User: The target is a carrier domain-containing protein, possibly just one domain of it.

Target sequence: MSTIRELLTELTGTSEYAEKLSDDTDLAASGIDSGDLVRLILLVERHTGVEITAQDMEKLSTIADYERFLADRAGSAPQPGSA

Starting nanobody sequence: QVQLQESGGGLVQAGGSLRLSCAASGGTSDLLTMAWFRQAPGKAREFAAGINLLLGDTDYEDSVKGRFTISRDNAKNTMYLQMNSLKPEDTAVYYCAAAESFLTRRRREADAYKYWGKGTQVTVSS

Folding the sequences together gives this model.
């Protein structure tokens, strides 16, 4: 369902890998090598148009991290009590 | 602050070769993309070649593909452009450029690059 799981499926060629990961699993420890982690970032950039810097990459370890990062850049995060 | 310095330009006969170098200094650890742009007299700067600094993937403008090779030496923070089979239409000032992102959608756009060298002249005589 999530964009990040869709991109992981594109990267690996199968949905099984993406479906087995929890949102909080460290991707580097899940069997993805460092080159494929960089390729995931390229897919995210291509899909969303959001640019990801080297400093941003240090904060992107899990599916949840990527989803939070993209939500923050979209400016769509819910605001509690905004009225 | 990242600083870029090109070298290796000069005058060469058509069919000849040159190798350009771009030395990067300053806060270079955050650089993810480097590229060569060129500007012929009276024209806009145009993309020639680019490289992903982590994966090593390269990208070439069609008119130079097969003749130019971009590479880098990470130990020296230096990018190179090997230019073979040079033509008079390759005559231009060649600029080194760098960015702190991969520029996945914008690698060929000059406005996307944050850091620029001063350029080195390449002149190819017929």
């Amino acid at each position: 369902m999530s964009t990040i799981r869709e991109l992981l499926t594109e990267l690996t060629g199968t949905s099984e890998y993406a479906e087995k990961l929890s949102d909080d699993t460290d991707l580097a420890a899940s069997g993805i090598d460092s080159g494929d982690l960089v390729r995931l970032i390229l897919l995210v950039e291509r899909h969303t148009g959001v640019e990801i810097t080297a400093q941003d990459m240090e904060k992107l370890s899990t599916i949840a991290d990527y989803e939070r990062f993209l939500a923050d850049r979209a400016g769509s995060a819910p605001q509690p009590g905004s009225a | 602050q990242v600083q870029l310095q090109e070298s290796g330009g000069g005058l060469v006969q058509a069919g000849g070769s040159l190798r350009l170098s771009c030395a990067a200094s300053g806060g270079t650890s955050d650089l993810l993309t480097m590229a060569w742009f060129r500007q012929a007299p009276g024209k806009a700067r145009e993309f020639a070649a680019g490289i992903n600094l982590l994966l090593g993937d390269t990208d070439y403008e069609d008119s130079v593909k097969g003749r130019f090779t971009i590479s880098r030496d990470n130990a020296k923070n230096t990018m190179y452009l090997q230019m073979n089979s040079l033509k008079p239409e390759d005559t231009a000032v060649y600029y080194c450029a760098a960015a702190e992102s991969f520029l996945t959608r914008r690698r060929r756009e000059a406005d996307a690059y944050k850091y620029w060298g001063k350029g080195t002249q390449v002149t190819v005589s017929s």

Model: All structures and binding effects here are computed estimates that only experiments could confirm.

User: Numbering the nanobody sequentially along its chain, what do Leu54Ile in CDR2 and Phe102Tyr in CDR3 do together?

Model: Predicted binding is sharply reduced. In the starting design, Leu54 only grazes the target's Val38 and Met57, while Phe102 packs against its Val38, Ile41, Leu42 and Met57. The variant has no reliable modelled pose. A hydroxyl may suit that hydrophobic patch poorly, but either mutation could be responsible.

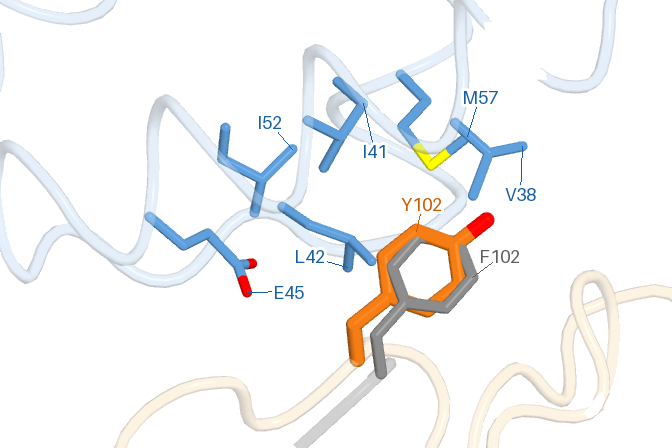
Phe102Tyr near the target's Val38, Ile41, Leu42 and Met57, with the old side chain gray, the new one orange and target residues blue. Only one of the repeated predictions is pictured each time, with dashes for its possible hydrogen bonds; a bond that most other predictions lack is treated as absent in the text.

User: What about Thr104Asn in CDR3?

Model: It comes out far behind in the prediction. Thr104 hydrogen-bonds to the target's Glu45 through both backbone and side chain, and packs against Glu45 and Arg46. Asparagine leaves the placement uncertain, perhaps because its longer, polar side chain fits poorly against this helix.

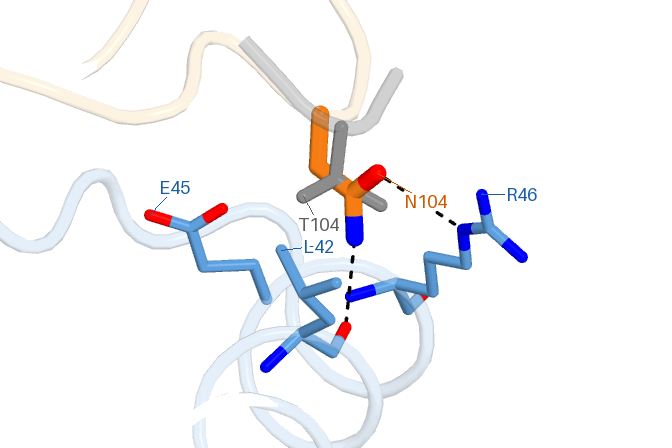
Thr104Asn beside the target's Leu42, Glu45 and Arg46.

User: And Leu55His in CDR2 with Leu103Met in CDR3?

Model: Predicted affinity falls steeply. Leu55 rests on the target's Val38 and Arg39, whereas Leu103 only brushes its Glu45 and Glu51. No dependable pose emerges for the pair. Polar histidine may replace leucine's packing poorly, though its effect cannot be separated from the methionine's.

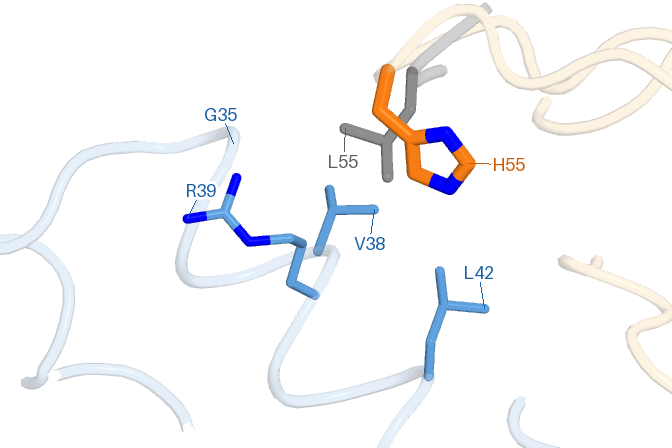
Leu55His with the target's Val38, Arg39 and Leu42.

User: How does Thr104Ser fare?

Model: Predicted affinity decreases. Serine keeps the hydrogen bonds to the target's Glu45 and still packs against Glu45 and Arg46, so the contacts alone don't explain the drop. Threonine's methyl group may supply useful bulk or steady the loop.

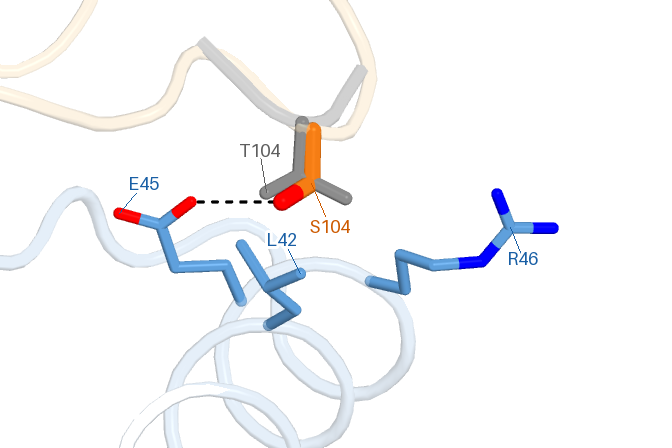
Thr104Ser next to the target's Leu42, Glu45 and Arg46.

User: What happens with Ser101Arg in CDR3?

Model: It is predicted to be strongly deleterious. Ser101 lightly touches the target's Glu45, Glu51 and Ile52. Those glutamates might seem to invite a positive charge, but the complex can no longer be modelled with confidence. Arginine may simply be too large here.

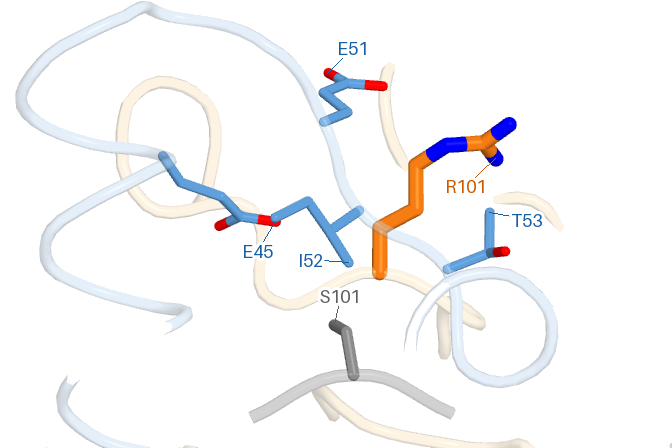
Ser101Arg among the target's Glu45, Glu51, Ile52 and Thr53.

User: Suppose Leu54Tyr is combined with Leu55His?

Model: That variant comes out far behind in the prediction, with no trustworthy pose. Both CDR2 leucines lie by the target's Val38, Leu54 loosely and Leu55 more closely. Two rigid, more polar rings may fit this surface badly, but neither can be singled out.

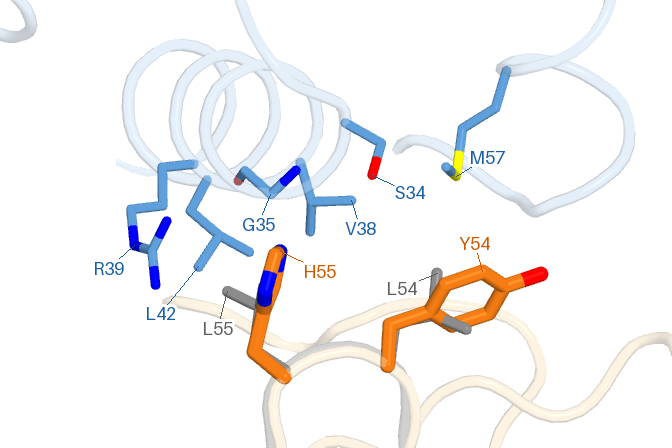
Leu54Tyr and Leu55His laid onto the earlier design's pose, near the target's Val38, Arg39 and Met57.

User: What about Arg105Lys with Arg106Asn, both in CDR3?

Model: Predicted affinity drops sharply. Arg105 hydrogen-bonds to the backbone of the target's Arg46 and His47 and packs on its Arg46 and Gly49, while Arg106 forms a salt bridge with its Glu51. The variant's position is unresolved. Lysine lacks arginine's broad hydrogen-bonding group and asparagine has no charge, so either loss could matter.

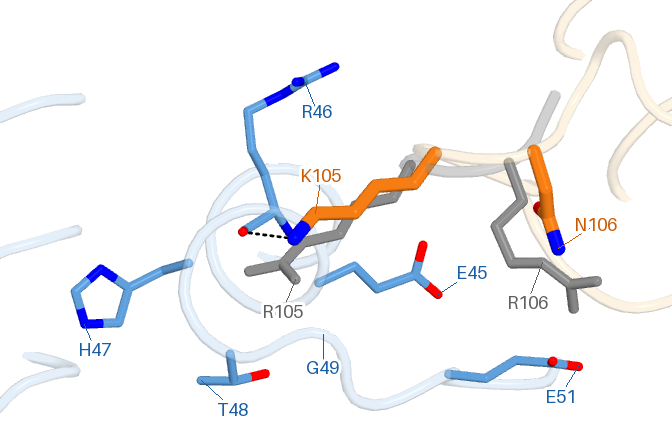
Arg105Lys and Arg106Asn with the target's Arg46, His47, Gly49 and Glu51.

User: Does Leu32Asp in CDR1 change anything?

Model: Yes, predicted binding is greatly reduced. Leu32 packs on the target's Ala54, and with aspartate no convincing pose is found. A carboxylate probably pays to shed water beside a methyl group that offers nothing in return.

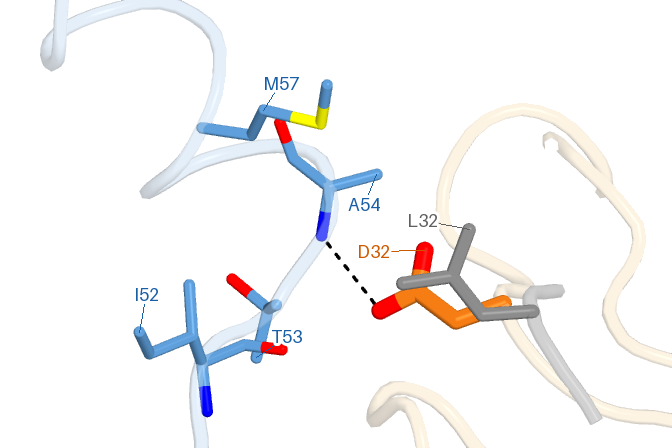
Leu32Asp near the target's Thr53, Ala54 and Met57.

User: And Leu55Lys?

Model: The mutation is predicted to be highly deleterious. Leucine's packing against the target's Val38 and Arg39 gives way to an uncertain binding mode. Lysine would bring a positive charge near Arg39 and cover Val38 less well, which suggests this position prefers a nonpolar side chain.

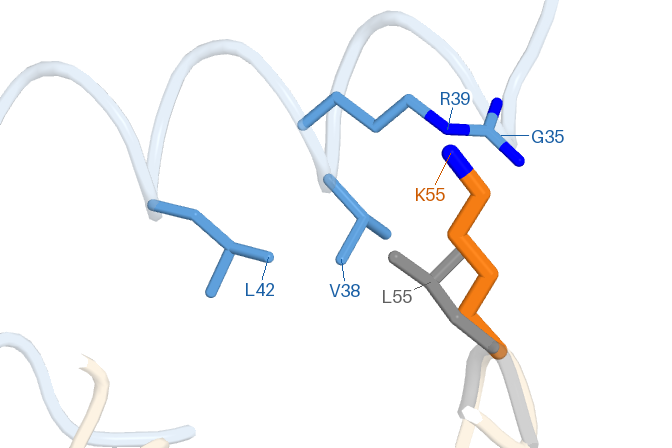
Leu55Lys laid onto the earlier design's pose, beside the target's Val38, Arg39 and Leu42.

User: What does Leu103Val do?

Model: Predicted affinity decreases substantially. Valine skims the target's Glu45 and Glu51 just as leucine does, so the contacts don't account for this. Branching nearer the backbone might disturb the shape of CDR3.

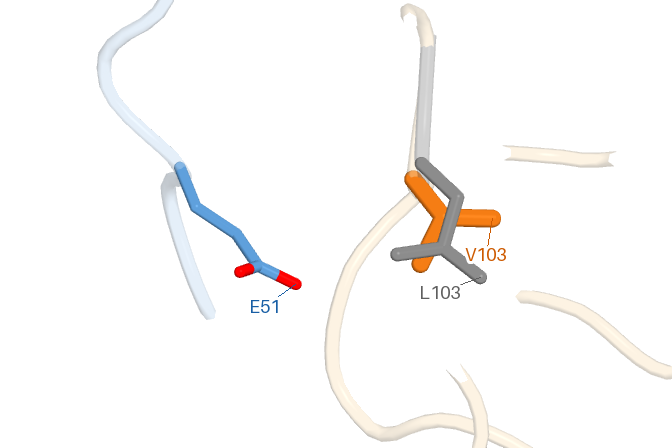
Leu103Val with the target's Glu51.

User: How about Ser101Thr?

Model: Predicted binding is essentially unchanged. Threonine packs on the target's Glu51, Ile52 and Thr53, where serine makes only glancing contact, but the nanobody's Asp30 loses its packing on the target's Ala54. The gain and loss may cancel, and the starting design remains the running best.

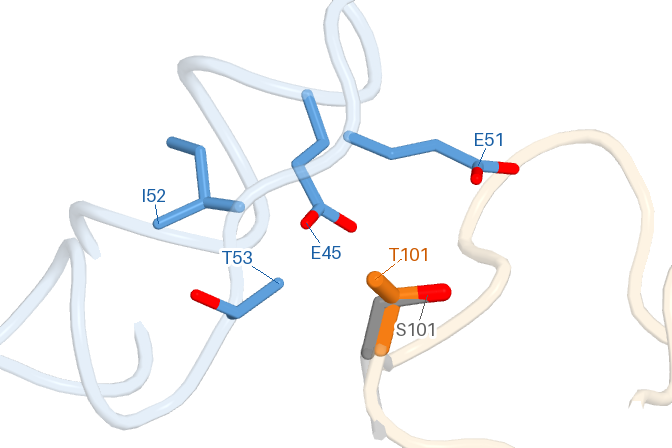
Ser101Thr against the target's Glu51, Ile52 and Thr53.

User: What is the effect of Phe102Leu?

Model: Predicted affinity falls a long way. Phenylalanine spans the target's Val38, Ile41, Leu42 and Met57, and leucine yields no credible pose. Since both are hydrophobic, the patch seems to need the ring's size or flat shape too.

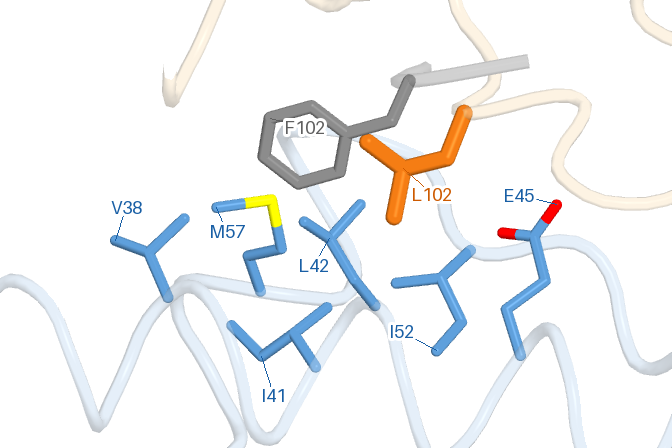
Phe102Leu facing the target's Val38, Ile41, Leu42 and Met57.

User: And Asp30Ser in CDR1?

Model: It is predicted to be roughly neutral. Aspartate packs on the target's Ala54, which serine hardly reaches, while the nanobody's Leu54 settles onto the target's Val38. Aspartate's charge appears dispensable, but the mutation is not carried forward.

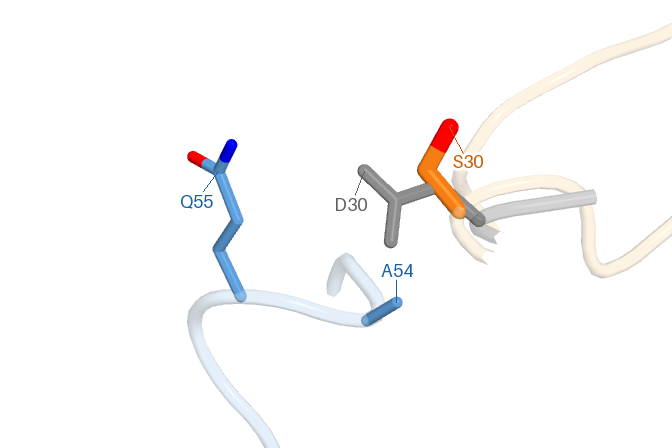
Asp30Ser near the target's Ala54 and Gln55.

User: What if Asp30Ser is paired with Glu100Lys in CDR3?

Model: The pair comes out behind in the prediction. Ser30 again has little contact with the target's Ala54. Glu100 grazes the target's Ile52, Thr53 and Ala54, whereas Lys100 makes a backbone-to-backbone hydrogen bond with Ala54. Because Asp30Ser alone is about neutral, the charge reversal is the likelier cause, although the new bond doesn't explain a loss.

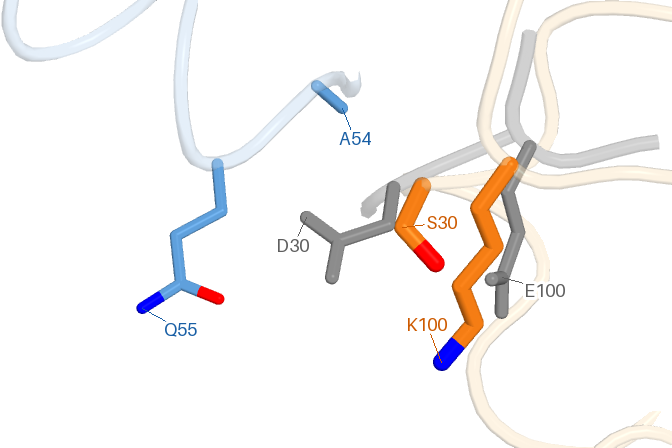
Glu100Lys and Asp30Ser with the target's Ala54 and Gln55.

User: How does Thr104Val fare?

Model: Predicted affinity rises. Valine gives up threonine's hydrogen bonds to the target's Glu45, keeps the packing on Glu45 and Arg46, and adds Leu42. It has nearly the same shape, with a methyl replacing the hydroxyl, so nonpolar contact with this helix seems worth more than those bonds. This variant becomes the running best.

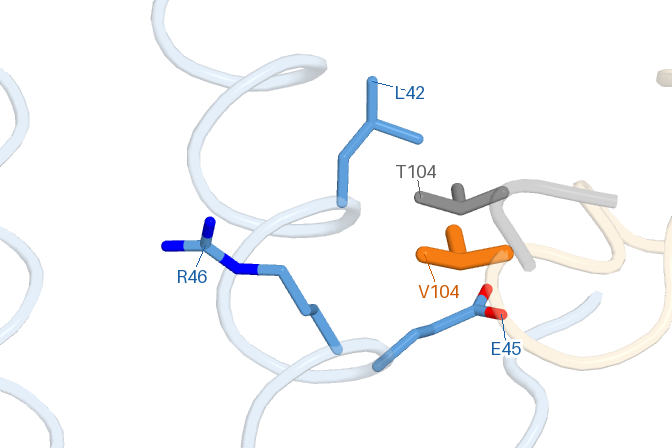
Thr104Val beside the target's Leu42, Glu45 and Arg46.

User: What does Ser101Thr do on that background?

Model: Predicted binding is improved. With Val104 present, Ser101 hydrogen-bonds to the target's Glu51. Threonine retains that bond and adds packing on the target's Glu51, Ile52 and Thr53, plausibly through its extra methyl. A mutation that is neutral in the starting design can thus help in another context, and it joins Val104 in the running best.

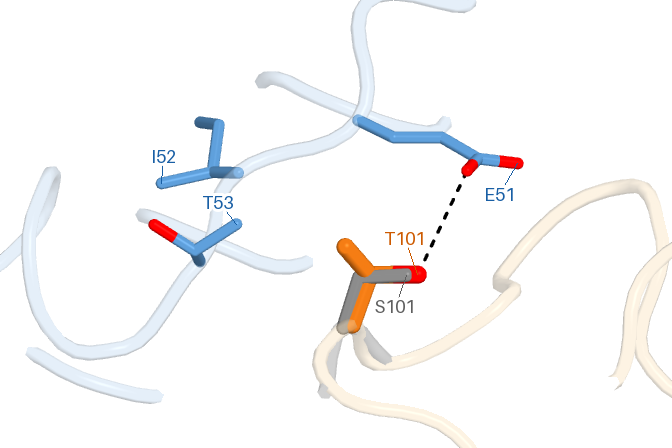
Ser101Thr alongside the target's Glu51, Ile52 and Thr53.

User: What about adding Leu54Met and, in CDR3, Ala110Pro?

Model: This variant comes out ahead in the prediction. In the running best, Leu54 packs on the target's Val38, and the longer, flexible methionine reaches its Met57 as well. Position 110 has no persistent target contact with either residue, though proline could stiffen the loop. The gain cannot be assigned to one mutation, and both are carried forward.

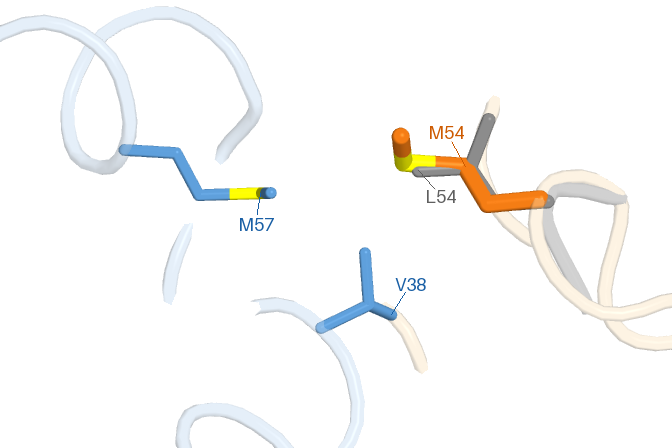
Leu54Met with the target's Val38 and Met57.

User: And Val104Ser from there?

Model: Predicted affinity decreases. Serine restores the hydrogen bonds to the target's Glu45 and still touches Arg46, on which the nanobody's Arg105 now also packs. However, valine's packing on Leu42 and Glu45 disappears. This again suggests that compact nonpolar bulk matters more here than a hydroxyl, and Val104 stays.

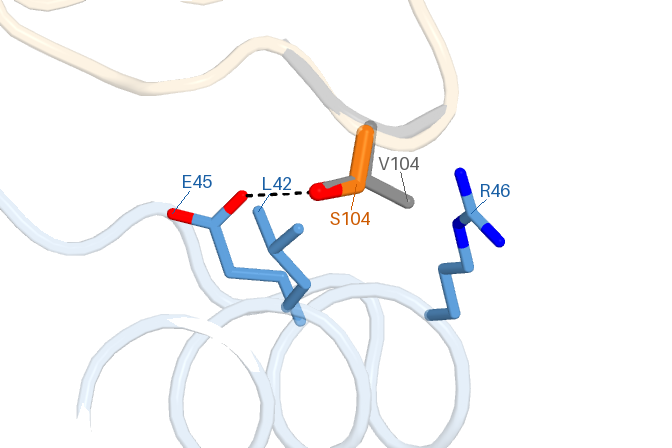
Val104Ser next to the target's Leu42, Glu45 and Arg46.

User: Which design is best overall?

Model: The one carrying Leu54Met, Ser101Thr, Thr104Val and Ala110Pro. It comes out far ahead of the starting design in the prediction, with a confidently modelled interface.

Final sequence: QVQLQESGGGLVQAGGSLRLSCAASGGTSDLLTMAWFRQAPGKAREFAAGINLMLGDTDYEDSVKGRFTISRDNAKNTMYLQMNSLKPEDTAVYYCAAAETFLVRRRREPDAYKYWGKGTQVTVSS

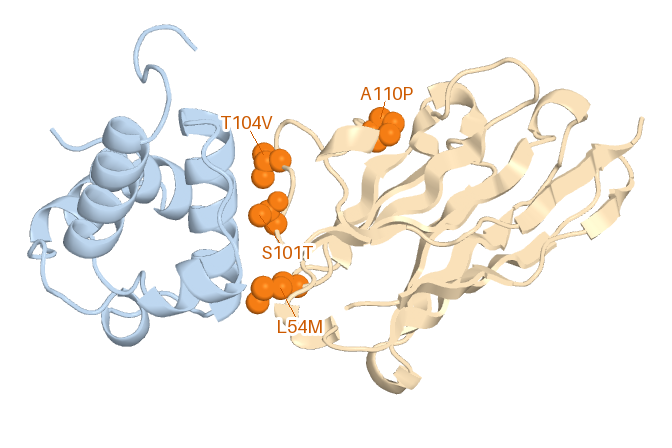
The whole final complex, with the target pale blue, the nanobody pale orange and side chains that differ from the start as orange spheres.

User: What does this target want from a binder?

Model: The predictions favor hydrophobic coverage of the target's Val38, Ile41, Leu42 and Met57. The nanobody's Phe102 provides an aromatic ring that meets all four. Around it, Leu55 lies on the target's Val38 and Arg39, Met54 reaches Val38 and Met57, and compact, nonpolar Val104 packs against Leu42, Glu45 and Arg46.

Beside that patch, they favor a small, branched, hydroxyl-bearing residue at nanobody position 101, where threonine both bonds to the target's Glu51 and packs along its loop. The nanobody's Arg105 bonds to the target backbone at Arg46 and His47, and Arg106 pairs with Glu51, though these arginines are only tested together. In the final model, CDR1 adds Leu32 against the target's Thr53 and a hydrogen bond from Asp30 to its Gln55.

On the nanobody, the predictions argue against aspartate at 32, lysine at 55, arginine at 101, leucine at 102, valine at 103, and serine or asparagine at 104. Lysine at 100, histidine at 55, tyrosine at 102 and the other substitutions seen only in losing pairs are suspect, with less certainty. Overall, they favor modest additions of packing that preserve the aromatic anchor and the neighboring polar contacts.